# Nanobody design against an Alphaproteobacteria histidine kinase

Target sequence: MIDWARIAELQQDIGAEDFAELTALFLEEVEGVLDTLSDTARPEALAEQFHFLKGSALNIGFRRLAELCALAEHVAISGQPCGAPIARLRKAYAESKALFLSSEGRRALAG

Starting nanobody, numbered sequentially like the target: QVQLVESGGGLVQPGGSLRLSCAASGFTFSSYVMSWVRQAPGEGFEWVSSISRRGRTLDGDSAKGRFTTSRDDAKNTLYLQMSNLQPEDTGVYYCATGVAGRGVLNLYSWGQGTQVTVSS

Here is the predicted structure of the unmutated complex.
Amino acid sequence: MIDWARIAELQQDIGAEDFAELTALFLEEVEGVLDTLSDTARPEALAEQFHFLKGSALNIGFRRLAELCALAEHVAISGQPCGAPIARLRKAYAESKALFLSSEGRRALAG
Amino acid sequence: QVQLVESGGGLVQPGGSLRLSCAASGFTFSSYVMSWVRQAPGEGFEWVSSISRRGRTLDGDSAKGRFTTSRDDAKNTLYLQMSNLQPEDTGVYYCATGVAGRGVLNLYSWGQGTQVTVSS
Repeated sequence: MIDWARIAELQQDIGAEDFAELTALFLEEVEGVLDTLSDTARPEALAEQFHFLKGSALNIGFRRLAELCALAEHVAISGQPCGAPIARLRKAYAESKALFLSSEGRRALAG
Repeated sequence: QVQLVESGGGLVQPGGSLRLSCAASGFTFSSYVMSWVRQAPGEGFEWVSSISRRGRTLDGDSAKGRFTTSRDDAKNTLYLQMSNLQPEDTGVYYCATGVAGRGVLNLYSWGQGTQVTVSS
């Protein structure tokens, strides 16, 4: 799900003025990498992408996405097919983004 | 396999300008947020700027009003145009993949850096 405490910590560290821009950068980063994922890519390239996504997800507090990225990285390192892991990552991102942008999510940050 | 190579550094007088370049290879450059960071002698890393894959920038305090970050995805190259340089801008400038900001460094692949020296 989402680590709202991490998101609040980030906002405090960078200030409210820059918070919206920085989070937009993280979302663009995750979306860009998700758009490049292919289940026919080399296992090493996929593992590297999953590892990078995990870091970005942790920074923006997308805890569930980060967990799935760790699992997907393991699948790729093991040489197993990554189509289902990729599909799960995309779904989890969409759900996390929707919650992050919702009025419910905005109230959690304000509280 | 990811490779980032900075260039364009050098010695410049106060008030001068430099354009730094970062040549990227080994990954899909157009899909990544890119950042510039710098390190003055004996100090930690300072975030300079970040640029989204669509060209939107977030600038650190040192860059606002003086430095412009851009990218050319057709050439896999990140740029930092620096103007009105001052002695406190002296340091090694690195390009990196990932997002940085005030108090946040989420950077994975780094270049070797290019030296910028501002001295009269």

All structures and binding effects described here are computed predictions, not laboratory measurements.

## CDR3 and CDR2 along the target helices

The first trial pairs G101F with Y108F in CDR3, and predicted affinity rises. Glycine only grazes target L22, whereas F101 lies against target I14, D18 and L22. F108 gives up the tyrosine's hydrogen bond to the target S56 backbone, keeps target F52 and reaches target E48. The added nonpolar contact at 101 is a plausible cause, though the swaps are not tested separately. Both enter the running best.

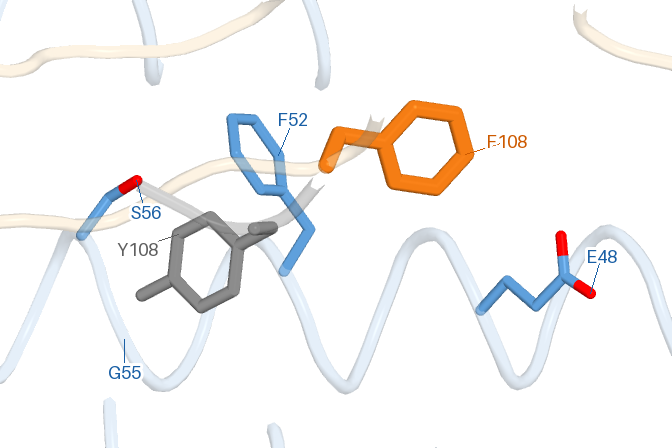
Y108F near target E48, F52, G55 and S56, with the old side chain gray, the new one orange and target residues blue. The close-ups each come from a single predicted structure, whose polar contacts are dashed; the discussion ignores those that don't recur across predictions.

Trying L58Y with N106T has a negative predicted effect. In CDR2, Y58 keeps target E21 and trades target L22 for L25. The shorter T106 touches target F26 and N59 but lacks the asparagine's hydrogen bonds to target S56 and the F52 backbone. Those bonds may matter, but either swap could be responsible, and neither is kept.

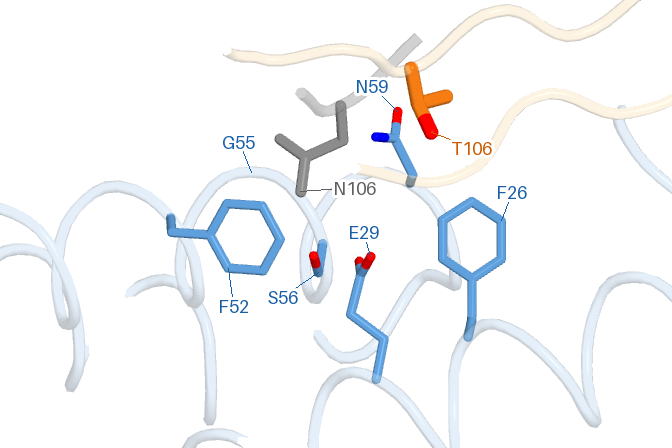
N106T among target F26, F52, G55, S56 and N59.

S52H, in CDR2, is predicted to be damaging. Serine hydrogen-bonds to target E28, while histidine rests against target A24, L25 and E28 without that bond. Binder R53 gains a salt bridge to E28, apparently too little to compensate. Serine stays.

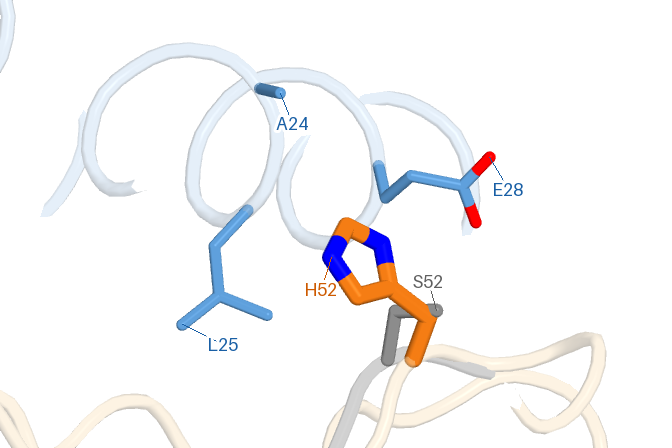
S52H beside target A24, L25 and E28.

## The patch around target T36 and F52

Together, T28P and F108M are predicted to be advantageous, and both join the running best. P28 meets target T36 just as threonine does, and M108 takes over the ring's contacts with target E48 and F52. Proline may stiffen CDR1, or flexible methionine may fit more closely, but the unchanged contacts do not explain the gain.

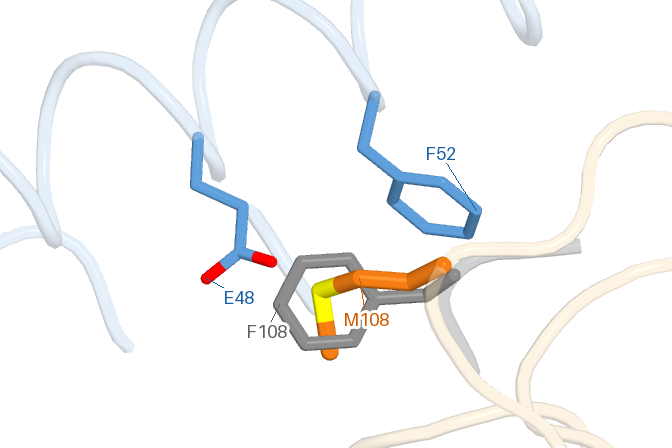
F108M next to target E48 and F52.

## The surface around target E28

With V33K and R53H in the binder, predicted affinity falls sharply, and the pair is discarded. The variant cannot be placed reliably on the target. Beforehand, binder V33 sits against target L25 and E29, while R53 touches target E31 and G32 and forms a salt bridge with D35. A long, charged lysine may not fit the valine's space, although the histidine could also contribute.

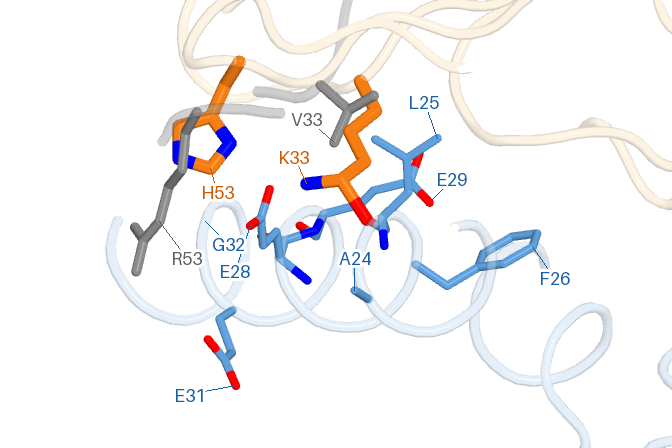
V33K and R53H near target L25, E28, E29, E31 and G32.

R53S alone is predicted to be tolerated, with essentially no change. Serine loses the arginine's contacts, including the salt bridge to target D35, and only brushes target E28. The bridge therefore seems dispensable, as solvent-exposed ion pairs often are. The running best keeps arginine.

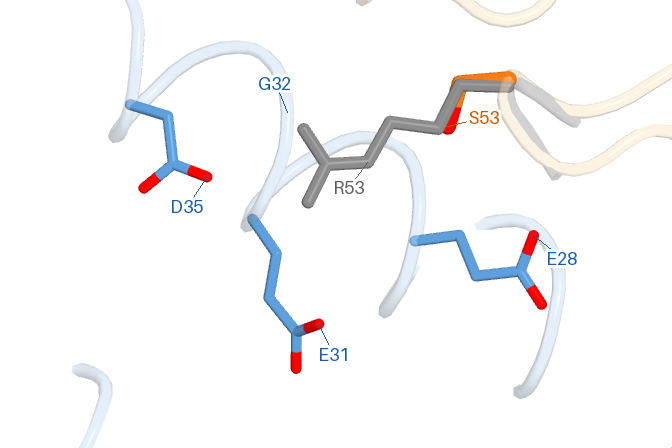
R53S with target E28, E31, G32 and D35.

For S52T, the predicted effect is positive, and the swap is carried forward. Threonine preserves the serine's contact and hydrogen bond with target E28 while adding a methyl group. Binder F101 gains target E21 and L25, although some other CDR2 contacts disappear. Taken with the histidine result, this suggests a site suited to a small hydroxyl side chain.

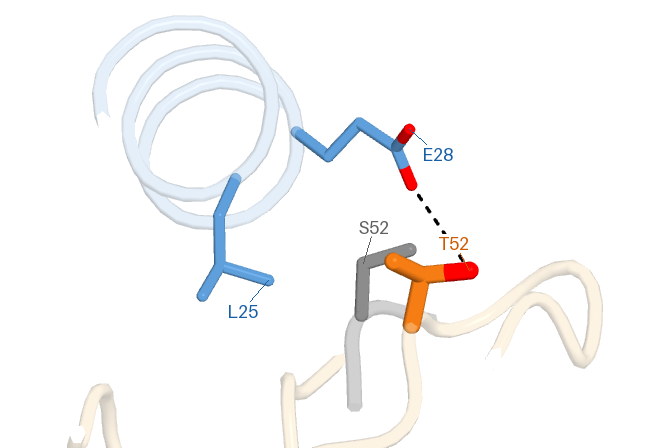
S52T beside target L25 and E28.

## CDR3 and CDR1 facing target F52 and L22

T97I is predicted to be advantageous and enters the running best. Both side chains make only marginal contact with target F52, so the interface offers no explanation. Isoleucine might support the base of CDR3 from within the nanobody.

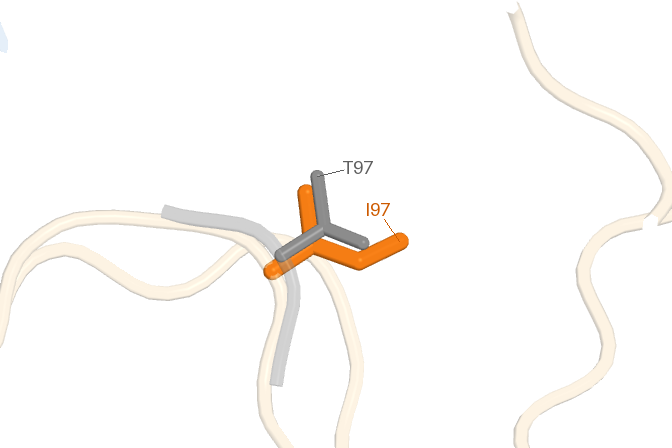
T97I, with no target residue close enough to be drawn.

Predicted affinity falls with M108Y, so methionine stays. Tyrosine retains target E48 and F52 and even adds a hydrogen bond to E48. Elsewhere, however, binder T52 loses its bond to target E28, and binder L58 leaves target L25. The rigid ring may shift the whole nanobody, costing more than the new bond provides.

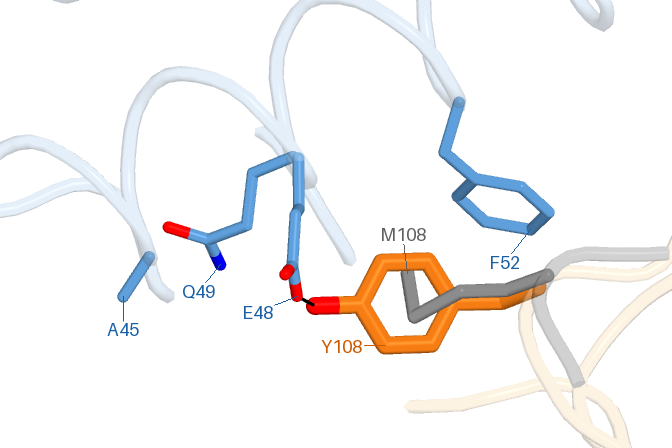
M108Y near target A45, E48, Q49 and F52.

The combination of G98L and F101Y is predicted to be severely damaging and is dropped. No dependable binding arrangement emerges. In the running best, G98 lies at the edge of contact with target E29 and F52, and F101 covers target D18, E21, L22 and L25. Leucine could crowd the loop, or the tyrosine hydroxyl could be poorly accommodated, and this trial cannot separate the two.

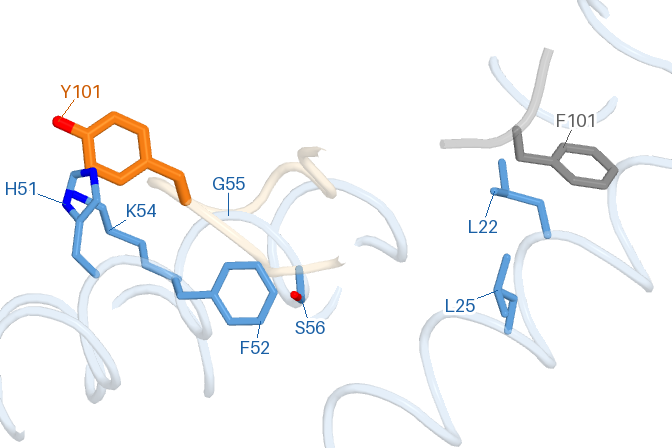
F101Y, with the variant laid onto the earlier design's pose and target L22, L25, F52 and S56 among the residues drawn.

Y32I with F101W has a strongly negative predicted effect, and neither is kept. Binder Y32 leans on target V33 and F52 and hydrogen-bonds to Q49, whereas isoleucine holds no lasting contact. W101 keeps much of the phenylalanine's footprint, reaches target I14 and hydrogen-bonds to E21. Losing the tyrosine is the more obvious suspect, but binder T52 also loses its bond to target E28, and tryptophan may share the blame.

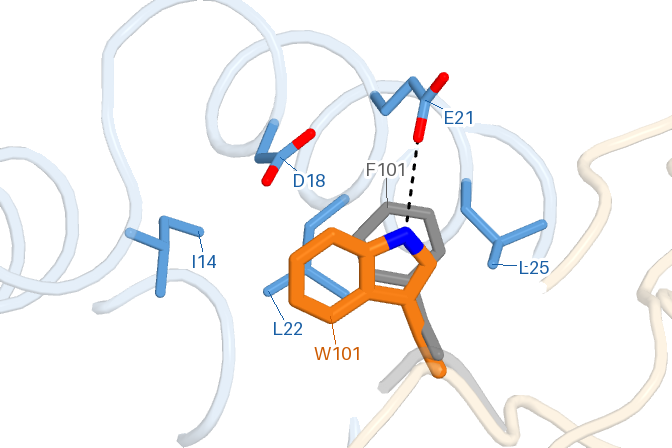
F101W against target I14, D18, E21, L22 and L25.

## The acidic stretch from target D18 to D35

When P28T accompanies R53L, predicted affinity falls, and the running best stands. Binder residue 28 touches target T36 either way. L53 exchanges target G32 and the D35 salt bridge for contact with E28, and binder V99 loses target E29. Since serine also lacks the bridge and is tolerated, likelier causes are the loss of proline or a greasy leucine beside an acid.

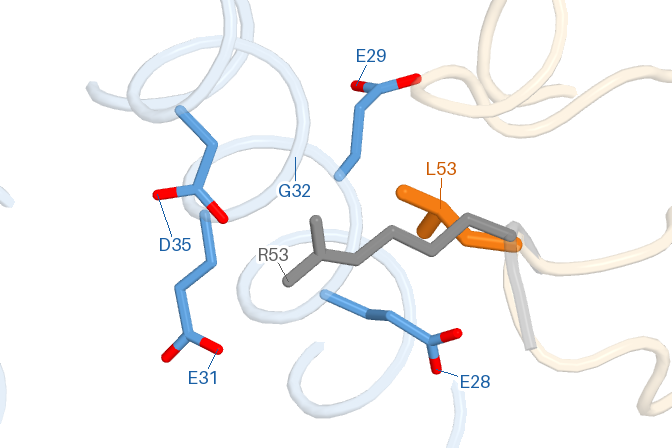
R53L near target E28, E29, E31, G32 and D35.

On its own, F101E is predicted to be very damaging. Of the ring's contacts with target D18, E21, L22 and L25, glutamate retains only L22. It probably both uncovers the leucine surface and repels the neighbouring acids. Phenylalanine stays, now with direct evidence of its predicted value.

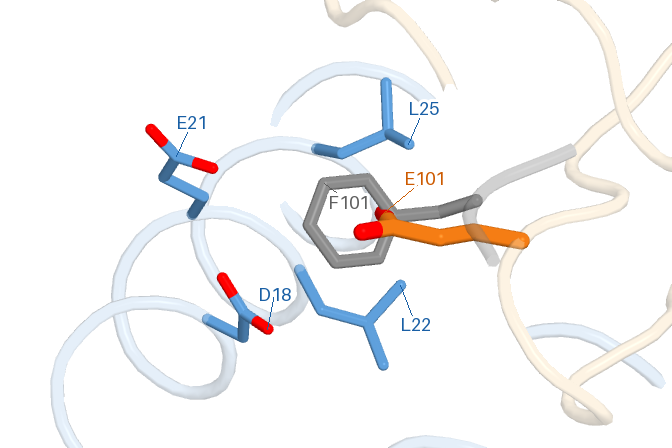
F101E beside target D18, E21, L22 and L25.

Predicted affinity falls steeply with R53K and R56D, which are both set aside. K53 moves from target G32 and D35 to E28. D56 loses the arginine's salt bridge to target E28 and finds no stable partner, while binder T52 loses its bond to the same glutamate. Reversing the charge beside this acidic helix is the likelier cause, though it is not isolated.

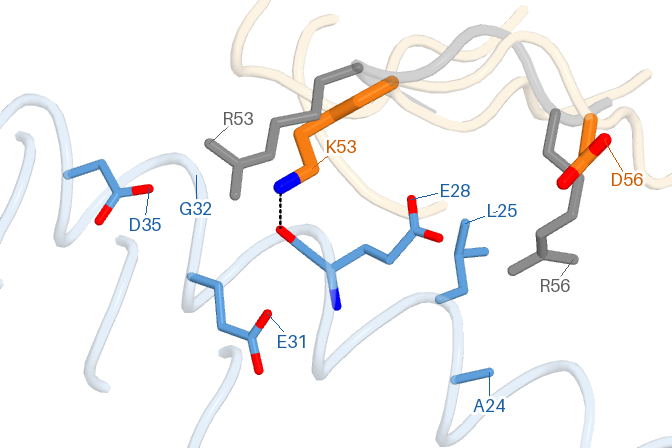
R53K and R56D facing target A24, L25, E28, G32 and D35.

## The site between target F26 and S56

The predicted effect of N106F is strongly negative, so asparagine remains. N106 nestles against target F26, F52 and G55 and hydrogen-bonds to S56, but phenylalanine keeps only F26. Binder M108 also loses target E48, and binder T52 its bond to target E28. Despite its aromatic neighbours, this site seems to want a slim polar group.

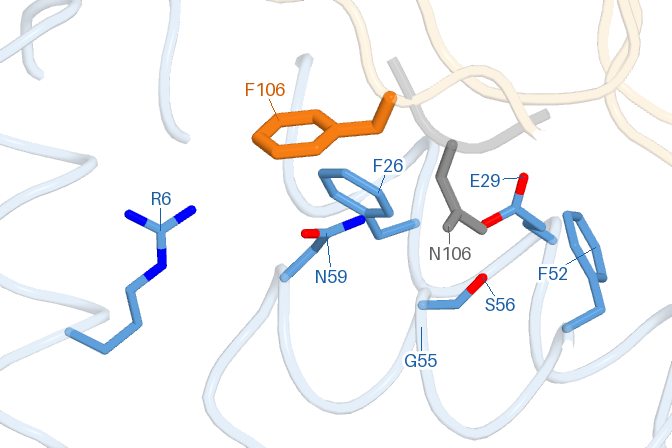
N106F among target F26, F52, G55, S56 and N59.

N106Q with L107I is predicted to be tolerated, leaving the running best unchanged. Q106 keeps the asparagine's neighbours and hydrogen-bonds to target N59 in place of S56. Binder residue 107 only skims target F52 in either form. The result fits a preference for an amide at 106, with some freedom in its length.

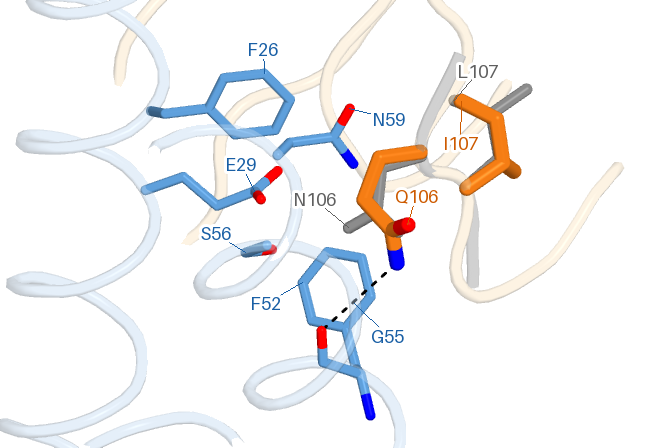
N106Q and L107I near target F26, F52, G55, S56 and N59.

## CDR1 near target G32 and CDR2 near target L25

Predicted affinity rises with S31G and L58V, and both are carried forward. S31 touches target G32, whereas G31 makes a main-chain hydrogen bond with the backbone of target V33. V58 preserves the leucine's contacts with target E21 and L25. Glycine may let CDR1 approach the helix more closely, but the credit belongs to the pair.

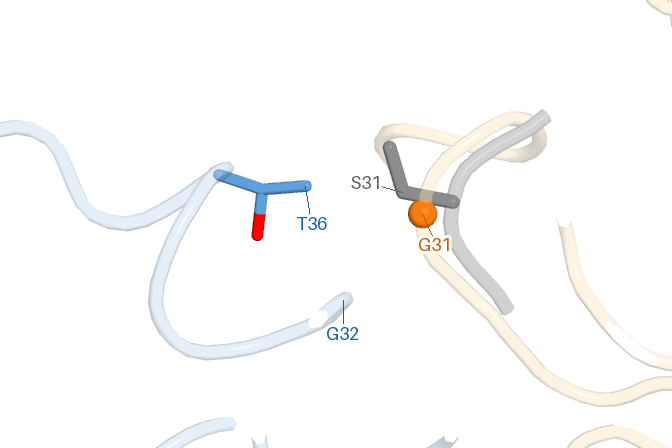
S31G beside target G32 and T36.

S50F is predicted to be highly damaging and is not adopted. Serine scarcely reaches target L25, while phenylalanine presses against target E21 and L25. Meanwhile, binder V58 and F101 both lose L25, and binder V99 loses target E29. The ring appears to displace neighbours that already cover this surface.

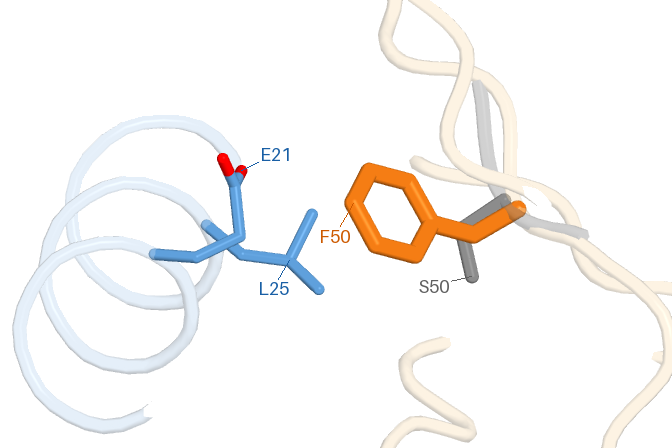
S50F next to target E21 and L25.

V58Y with M108G has a negative predicted effect, and both are dropped. Y58 touches target E21 and L25 as valine does, but binder R56 loses its salt bridges to target E21 and E28. G108 gives up target E48 and nearly all contact with F52. Either disturbed CDR2 charge pairs or the missing methionine could account for the decline.

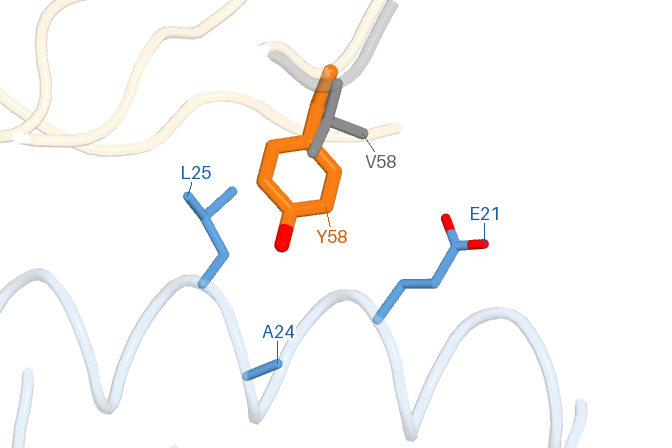
V58Y near target E21, A24 and L25.

## What the predictions favor

The overall best design carries T28P, S31G, S52T, L58V, T97I, G101F and Y108M. It is predicted to bind far better than the start, with a confidently modelled interface.

Its sequence: QVQLVESGGGLVQPGGSLRLSCAASGFPFSGYVMSWVRQAPGEGFEWVSSITRRGRTVDGDSAKGRFTTSRDDAKNTLYLQMSNLQPEDTGVYYCAIGVAFRGVLNLMSWGQGTQVTVSS

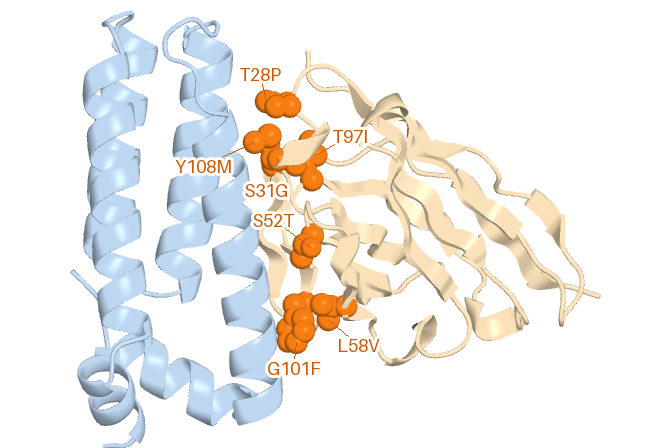
The whole final complex, with the target pale blue, the binder pale orange and side chains that differ from the start as orange spheres.

The predictions favor nonpolar cover for target L22, L25 and F26, supplied by binder F101, V99, V104 and V58. Phenylalanine at 101 has the firmest support, although its tyrosine and tryptophan variants are confounded by partner swaps. Around target F52, the preferred binder residues are methionine at 108 and an amide at 106. Binder Y32 probably matters there too, and isoleucine at 97 helps for reasons the contacts do not show.

The target's acids appear to want a small hydroxyl residue at binder 52, best threonine, to bond with E28, and positive charge from binder R56 near E21 and E28. Binder R102 pairs with target D18 but is untested, while R53 can give way to serine. In CDR1, binder P28 and G31 suit the helix from target G32 to T36, though each is favored only as part of a pair.

The predictions argue against acids at binder 101 and probably 56, against rings at 50, 52 and 106, and against tyrosine at 108. Enlarging binder 33, 58 or 98 is suspect on the evidence of paired swaps. A new contact is worth little in these models if it pulls the rest of the nanobody off target L25 and E28.